# A nanobody interface with an archaeal prefoldin alpha subunit

The target, archaeal prefoldin subunit alpha: MEKNKQMLQEKYLEFQTQEQKIKQLQASLQNIDSQILELKSMQDAITDLQKVKDGSEVLMPVTPGMFVKGTITDSKKILVNVGSNVVVDKTIKETLGLLDKQSREVESIRQQFIGEMQKVTDRMQALEMELQSLVSGEE

The starting nanobody (VHH): QVQLVESGGGLVQPGRSLRLSCAASGYPLVLYDLAWYRQAPGKQRELVASINSLYETYYADSVKGRFTISRDNGKNTVYLQMNSLKPEDTAVYYCNVGRLGYWGQGTQVTVSS

Folding the sequences together gives this model.
């Protein structure tokens, strides 16, 4: 009786821990999926810049629905933020190469989260069966 | 949401090395810019090093050639290798996730003979 009650409490606590893990993993996967879409959009935009030449007239957004006209002064370089408001020059080709490498890294991390999610799901199913068995045994 | 835990600080003699770590939980940091800042007593917090999601790095002039920032996205961790430490490097060191505005609690580094 006392040992069965303690085991039930231990299984409940573990189940709650797994619930927190699965919620965290689901949020992380949603964040990763959003990041993958963002990377694809960035790759498409940078690829389109290859068609732009020096002196090309462009519309620069100031605020939604309002633009100023500008000209591209250097169509072969991209200013890339390296964090903390510091930028560096990159070629379009270099930028596309780095984005491709990052896309492969993000997909690898996505697969890690999927694998961990499967492990947590399997454990939660096992705990649920054990809890049902313990409760039924006490009826 | 994001919890940042710095470690690796301590008291060391000039010329020695330390490696700082900042591990994150709650968010995968793979697409975020990461940085180390420091704050000496009575001074403003200053950028020491940064690394973006494309592995491009920046260093303050005072640490260039001595400090190295790196990241391990699989471990959700950013590192600062600090070589040839000087008394002027004495400060509390903080890690930062740029776009999210999250900061760690800091780790003390003291360089003194």
């Amino acid at each position: 009786m006392e040992k069965n009650k303690q085991m039930l409490q231990e299984k409940y606590l573990e189940f709650q821990t797994q619930e927190q893990k699965i919620k965290q993993l689901q949020a992380s996967l949603q964040n990763i999926d959003s990041q993958i879409l963002e990377l694809k959009s960035m790759q498409d935009a940078i690829t389109d810049l290859q068609k732009v030449k020096d002196g090309s007239e462009v519309l620069m957004p100031v605020t939604p629905g309002m633009f100023v006209k500008g000209t591209i002064t250097d169509s072969k370089k991209i200013l890339v933020n390296v964090g903390s408001n510091v930028v560096v020059d990159k070629t379009i080709k270099e930028t596309l190469g780095l984005l491709d490498k990052q896309s492969r890294e993000v997909e690898s991390i996505r697969q890690q989260f999927i694998g961990e999610m499967q492990k947590v799901t399997d454990r939660m199913q096992a705990l649920e069966m054990e809890l049902q068995s313990l409760v039924s045994g006490e009826e | 949401q994001v919890q940042l835990v710095e470690s690796g600080g301590g008291l060391v003699q000039p010329g020695r090395s330390l490696r700082l770590s900042c591990a994150a939980s709650g968010y995968p940091l793979v697409l975020y810019d990461l940085a180390w800042y420091r704050q000496a007593p009575g001074k403003q917090r200053e950028l020491v090093a940064s690394i973006n999601s494309l592995y491009e790095t920046y260093y303050a002039d005072s640490v260039k050639g001595r400090f190295t920032i790196s990241r391990d996205n699989g471990k959700n961790t950013v590192y600062l290798q600090m070589n040839s430490l000087k008394p002027e490097d004495t400060a509390v060191y903080y890690c930062n996730v740029g776009r999210l505005g999250y900061w760690g609690q800091g780790t003390q580094v003291t360089v003194s003979s």

The site combines two helical stretches of the target, around residues 28–42 and 95–113, with strands and a connecting loop spanning residues 80–90. The nanobody's CDR1 lies against the helices, while its CDR2 reaches both the strands and the later helical stretch. From CDR3, Arg99 forms a salt bridge with target Glu38. Residues are numbered sequentially along each chain, without an antibody numbering scheme.

All structures here are computed, as is every verdict on whether a mutation strengthens, weakens or maintains binding; nothing was measured. Each mutant is made from the best design so far and compared with it.

## CDR1 and CDR2 across the helices and strands

The first mutant changes binder Val30 to Thr, Asn52 to Lys and Tyr58 to Ser. Val30 rests against target Glu105, Val106 and Ile109. Asn52 touches target Asn81 and Val82 and hydrogen-bonds to the Asn81 backbone, while Tyr58 lies on target Val86. Predicted affinity falls, and the starting design is kept. The mutant cannot be placed reliably on the target, so its contacts are unknown. Lost nonpolar packing or a disrupted backbone hydrogen bond could be responsible, but the effects cannot be separated.

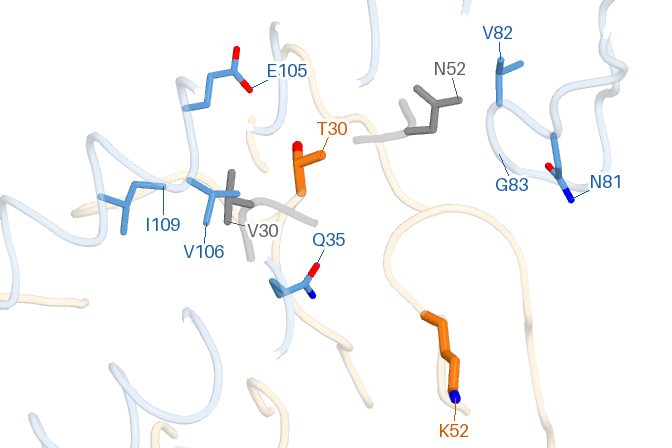
Binder Val30 to Thr and Asn52 to Lys near target Asn81, Val82, Glu105, Val106 and Ile109, with old side chains in gray, new ones in orange and target residues in blue. Here and below, any dashes link polar atoms that lie close in one sampled model; the discussion ignores those that don't recur across predictions.

Next, binder Tyr27, which touches target Asn31, is changed to Trp. Predicted binding is essentially unchanged, and Tyr stays. The larger ring keeps the Asn31 contact and extends to target Ala27 and Ser28. These small or polar neighbours probably offer little hydrophobic surface to reward the extra bulk.

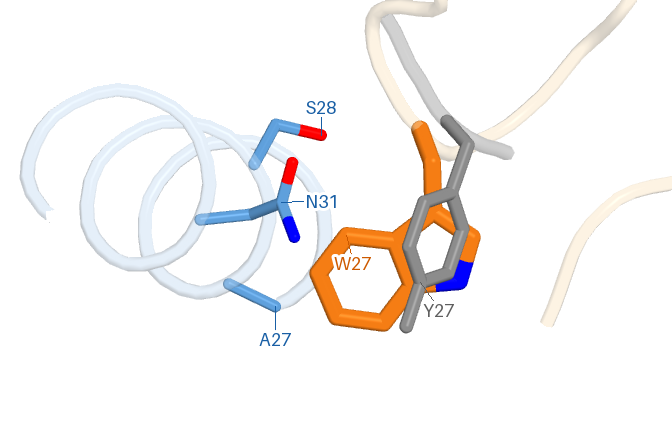
Binder Tyr27 to Trp beside target Ala27, Ser28 and Asn31.

Binder Leu31 to Ile is then paired with Ser50 to Arg. Leu31 contacts target Gln35, Leu39 and Gln102, and its backbone hydrogen-bonds to Gln35. Ser50 hydrogen-bonds to the backbone of target Val82 and sits against Gly83. This mutant is expected to be a stronger binder and becomes the best design so far. Ile31 lies against target Gln35, Glu38 and Leu39, and a backbone hydrogen bond to Gln35 now comes from binder Val30. Arg50 only grazes the strand, and binder Tyr37 loses its hydrogen bond to target Ser84. A better seating of CDR1 is a plausible explanation, although neither mutation is tested alone.

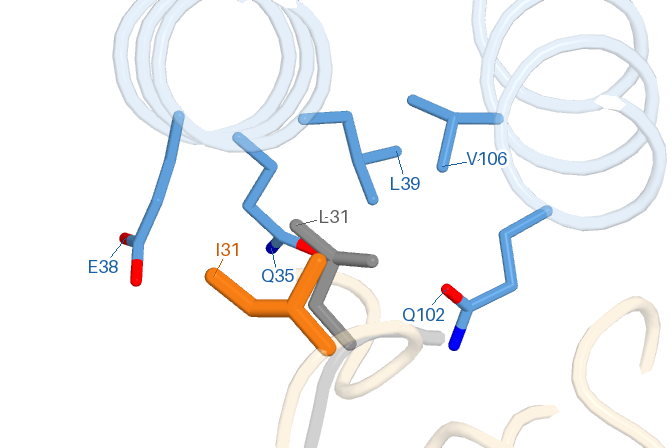
Binder Leu31 to Ile among target Gln35, Glu38, Leu39, Gln102 and Val106.

On this new background, binder Ile31 is returned to Leu, together with Leu54 to Phe and Tyr55 to Phe. Ile31 has the helical contacts just described, Leu54 touches target Val80 and Leu98, and Tyr55 hydrogen-bonds to target Glu105. The mutant ranks about level and is not adopted. Phe54 reaches further, adding target Lys90, Leu99 and Gln102, but Phe55 has no hydroxyl to offer Glu105. Leu31 keeps the neighbours of Ile31, while binder Val30 loses its bond to Gln35. Gains and losses may be cancelling.

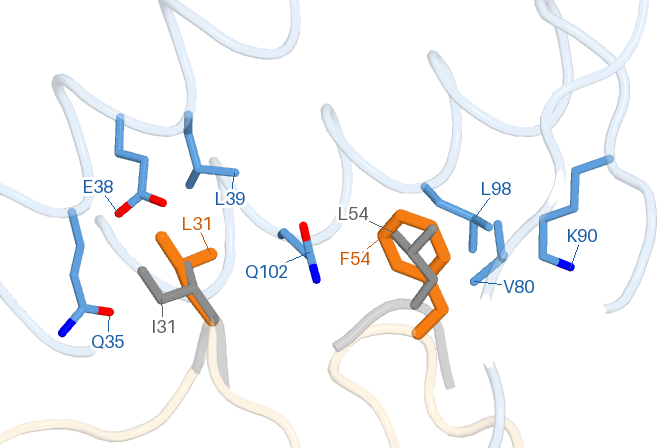
Binder Leu54 to Phe and Ile31 to Leu, with target Gln35, Glu38, Leu39, Val80, Lys90, Leu98 and Gln102.

## The strand surface around target Val82

Two binder aromatics are exchanged next, Tyr32 to Trp and Tyr58 to His. Tyr32 makes only glancing contact with target Asn31 and Gln35, whereas Tyr58 covers target Val82, Ser84 and Val86. Predicted affinity falls sharply, and both mutations are dropped. No dependable model of the complex emerges. The smaller, more polar His may cover the valines poorly, or Trp may crowd CDR1.

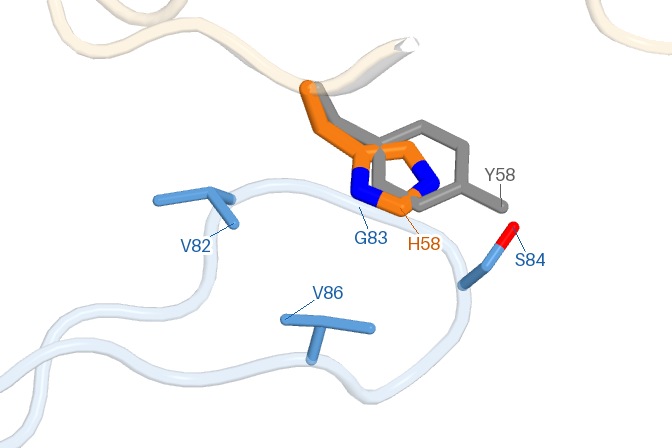
Binder Tyr58 to His, overlaid on the earlier design's pose, near target Val82, Gly83, Ser84 and Val86.

Another mutant combines binder Ile31 to Leu, Arg50 to Ser and Glu56 to Phe. Ile31 sits on the Gln35 helix of the target, and Arg50 skims target Val82 and Gly83. Glu56 lies along target Val82, Val88 and Lys90, forming a salt bridge with the lysine. The combination ranks far worse and is discarded, with no reliable binding orientation found. Since the changes at 31 and 50 restore starting residues, this is simply the starting design with Phe56. That points to position 56, where an uncharged, bulky ring cannot replace the ion pair with Lys90.

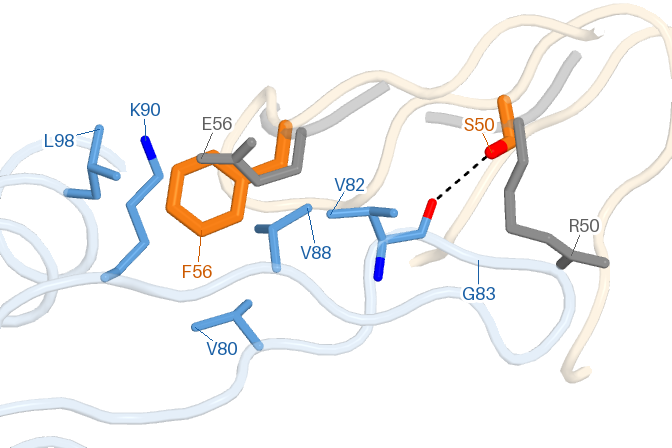
Binder Glu56 to Phe and Arg50 to Ser, with target Val80, Val82, Gly83, Val88 and Lys90.

## The surface around target Leu98 and Gln102

Binder Leu54 to Phe is now made alone, at the position touching target Val80 and Leu98. The mutation is predicted to stabilize the complex and is carried forward. Phe54 retains those partners and adds target Lys90, Leu99 and Gln102, although binder Glu56 slips away from target Val88. The ring probably fills the largely nonpolar space between strand and helix more fully. This result also suggests that Leu31, Phe55 or both masked its benefit earlier.

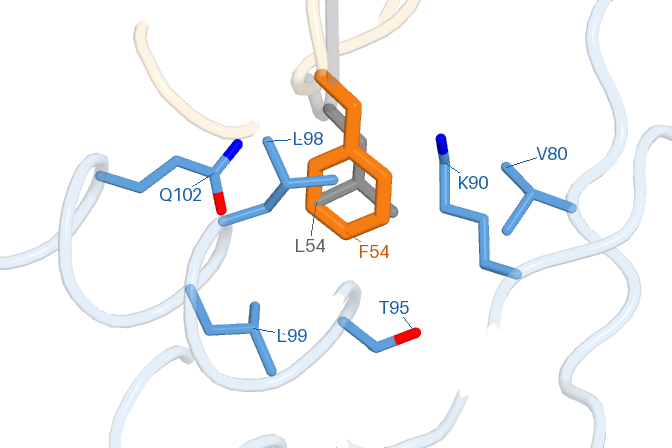
Binder Leu54 to Phe among target Val80, Lys90, Thr95, Leu98, Leu99 and Gln102.

The following mutant changes binder Gly26 to Ser, Val30 to His and Ser53 to Met. Gly26 lies at the fringe near target Ser28, and Val30 contacts target Glu105 and Val106. Ser53 hydrogen-bonds to target Gln102 through both its backbone and its side chain. The mutant is expected to be a much weaker binder and is set aside. Its placement is too uncertain to read contacts from. Met lacks the hydroxyl of Ser53, and both Met and His add bulk close to the helix, but the cause remains unresolved.

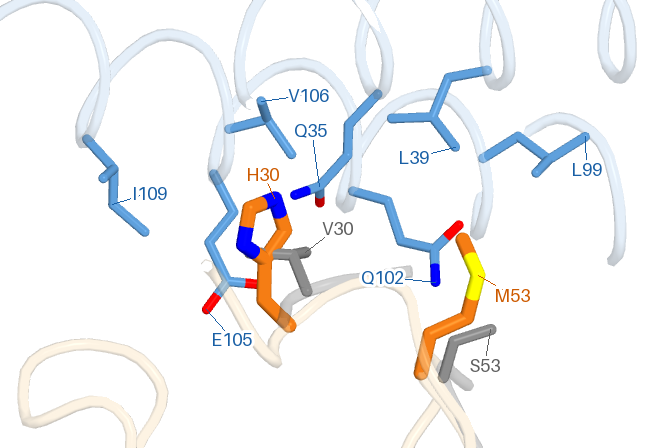
Binder Val30 to His and Ser53 to Met, overlaid on the earlier design's pose, near target Leu99, Gln102, Glu105, Val106 and Ile109.

## Contacts at target Asn31 and along the strands

Binder Tyr27 to His, Arg50 to Ser and Glu56 to Asp are introduced together. Tyr27 touches target Ser28 and Asn31, Arg50 hardly engages the strand, and Glu56 contacts target Val82 while pairing with Lys90. Predicted binding is improved, making this the best design so far. His27 forms a hydrogen bond to Asn31, Ser50 restores the bond to the Val82 backbone, and Asp56 keeps the salt bridge with a shorter side chain. Binder Leu47 and Asn52 also gain contact with target Ser84 and Val82, respectively. Better polar matching is a likely reason, though credit belongs to the group.

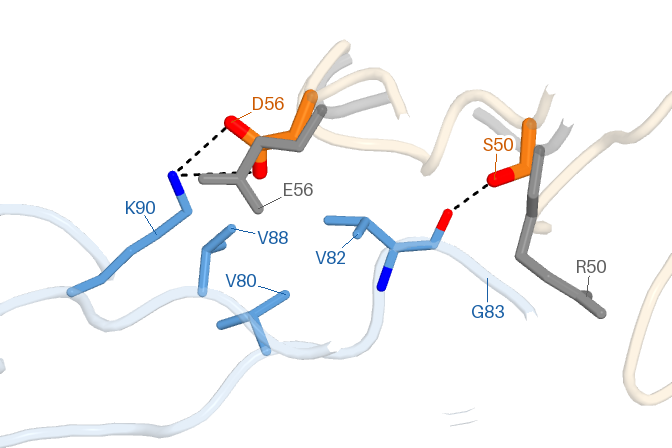
Binder Glu56 to Asp and Arg50 to Ser against target Val80, Val82, Gly83, Val88 and Lys90.

Binder Tyr58, now resting on target Val82 and Val86, is changed to Trp. Predicted affinity stays about the same, so Tyr is retained. Trp58 spreads onto target Gly83 and Ser84, while binder Asn52 loses its contact with Val82. Either large ring appears to cover the valines adequately.

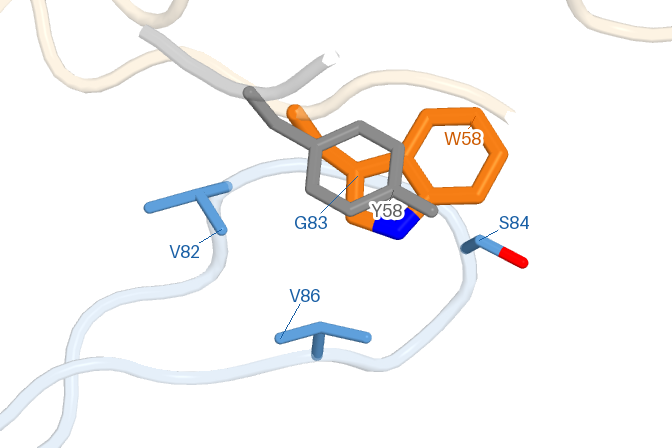
Binder Tyr58 to Trp over target Val82, Gly83, Ser84 and Val86.

Binder Ser50 to Asn is then combined with Phe54 to Leu. Ser50 bonds to the backbone of target Val82, and Phe54 spans target Val80, Lys90, Leu98, Leu99 and Gln102. There is no clear change in predicted binding, and neither mutation is kept. Asn50 preserves the backbone hydrogen bond, whereas Leu54 gives up Leu99 and Gln102. The contacts do not explain why this costs so little. Asn50 may compensate, or the advantage of Phe may depend on its surroundings.

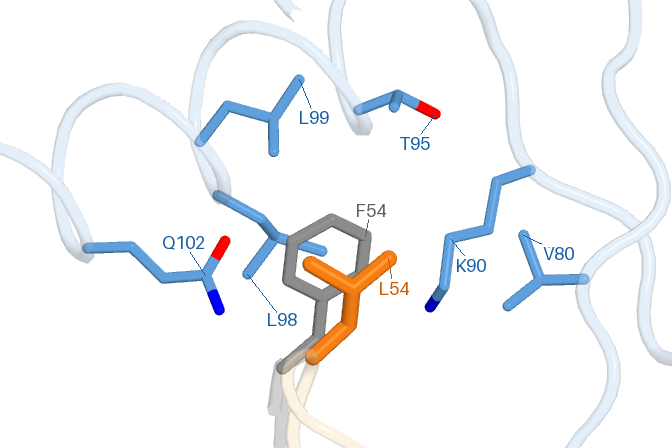
Binder Phe54 to Leu among target Val80, Lys90, Thr95, Leu98, Leu99 and Gln102.

## Binder position 54 and the flanking helices

The next mutant changes binder Ile31 to Val and Phe54 to Ile. Ile31 contacts target Gln35, Glu38 and Leu39, with a backbone hydrogen bond to Gln35, while Phe54 sits between strand and helix. A large fall in affinity is predicted, and the mutant is rejected without a trustworthy model of its complex. Both replacements are smaller and may underfill their sites. Because Leu is tolerated at 54, any problem with Ile there probably concerns its shape, which branches close to the backbone.

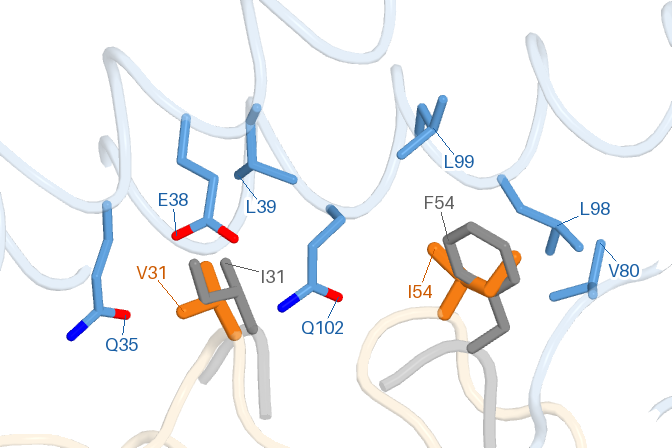
Binder Phe54 to Ile and Ile31 to Val, with target Gln35, Glu38, Leu39, Val80, Leu98, Leu99 and Gln102.

Binder Val30 to Gly, Phe54 to Leu and Tyr55 to Arg follow. Val30 lies against target Glu105 and Val106, Phe54 occupies the space beside target Leu98, and Tyr55 hydrogen-bonds to Glu105. Predicted binding is reduced, so the best design so far stands. Arg55 forms a salt bridge with Glu105, Gly30 makes a backbone hydrogen bond to target Gln102, and Leu54 touches target Lys90, Leu98 and Leu99. However, the packing of Val30 disappears, as do hydrogen bonds from binder Ile31 to target Gln35 and from binder Ser53 to Gln102. The new polar contacts apparently fail to offset these losses.

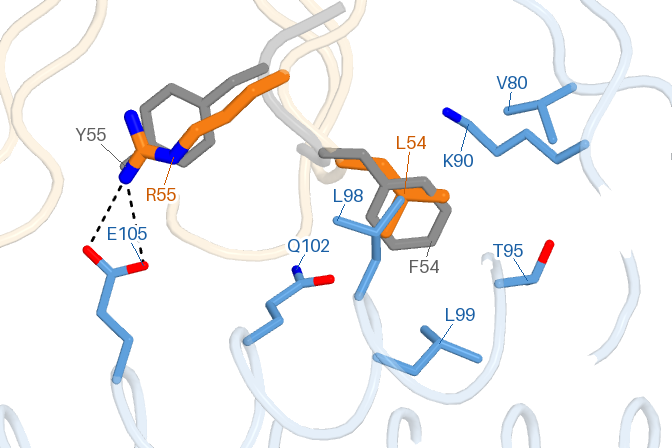
Binder Phe54 to Leu and Tyr55 to Arg near target Val80, Lys90, Leu98, Leu99, Gln102 and Glu105.

Within CDR2, Phe54 to Lys is combined with Tyr55 to Phe and Tyr58 to Ile. The original residues face target Leu98 and its neighbours, Glu105, and the Val82–Val86 surface, respectively. This mutant ranks far below the best design so far and is not pursued. Its position on the target cannot be established. Lys would put a positive charge among nonpolar residues and near target Lys90, although losing the hydroxyl at 55 or the ring at 58 may also contribute.

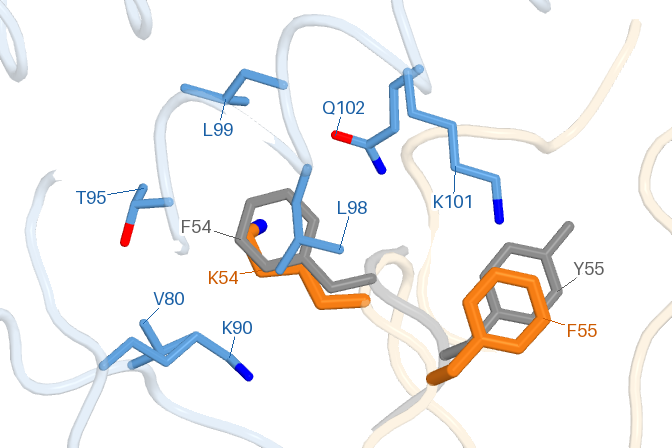
Binder Phe54 to Lys and Tyr55 to Phe near target Val80, Lys90, Leu98, Leu99, Lys101 and Gln102.

The same loop also receives Asn52 to Pro, Phe54 to His and Tyr55 to Pro. Asn52 bonds to the backbone of target Asn81 and touches Val82, Phe54 bridges strand and helix, and Tyr55 bonds to target Glu105. These changes are predicted to destabilize the complex greatly, and none is kept. Pro52 still touches Val82, but His54 and Pro55 reach only target Leu98. The hydrogen bonds to Asn81 and Glu105 are gone, and binder Asp56 leaves Val82. The prolines may also distort the loop.

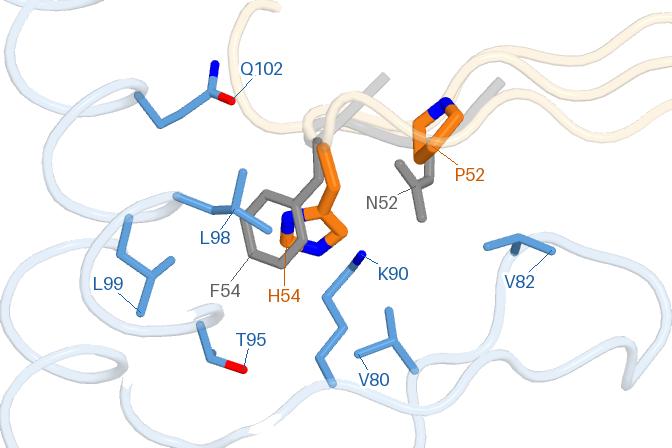
Binder Phe54 to His and Asn52 to Pro, with target Val80, Val82, Lys90, Leu98, Leu99 and Gln102.

## The assembled interface

The best design overall carries Tyr27 to His, Leu31 to Ile, Leu54 to Phe and Glu56 to Asp, with position 50 back at Ser. It is expected to bind far more strongly than the starting nanobody, and its interface is modelled with moderate confidence.

Its sequence: QVQLVESGGGLVQPGRSLRLSCAASGHPLVIYDLAWYRQAPGKQRELVASINSFYDTYYADSVKGRFTISRDNGKNTVYLQMNSLKPEDTAVYYCNVGRLGYWGQGTQVTVSS

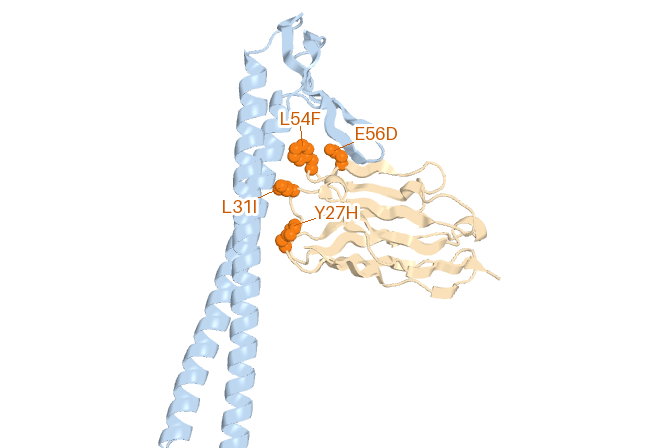
The whole final complex, with the target in pale blue, the binder in pale orange and side chains that differ from the start as orange spheres.

The predictions favor a binder that holds the target's helices and strands together. At binder position 54 they favor a hydrophobic residue facing target Val80, Leu98 and Leu99. Phe is the only replacement that improves predicted binding on its own, although Leu can serve. Position 56 suits an acidic residue paired with target Lys90, and position 58 suits Tyr or Trp over target Val82 and Val86.

The favored CDR2 also supplies hydrogen bonds: Ser or Asn at 50 and Asn52 to the target strand's backbone, Ser53 to target Gln102, and Tyr55 to target Glu105. In CDR1, His27 meets target Asn31, while nonpolar Pro28, Val30 and Ile31 lie on the helices. Binder Asn73 and Arg99 engage target Glu105 and Glu38, but like Pro28 they are never varied.

Extra ring size at 27 or 58 brings no predicted gain. The predictions argue against Phe at 56 and, less directly because the mutations come in groups, against Ile, Lys or His at 54, replacing Val30, shrinking residues 31 or 58, and putting prolines in CDR2.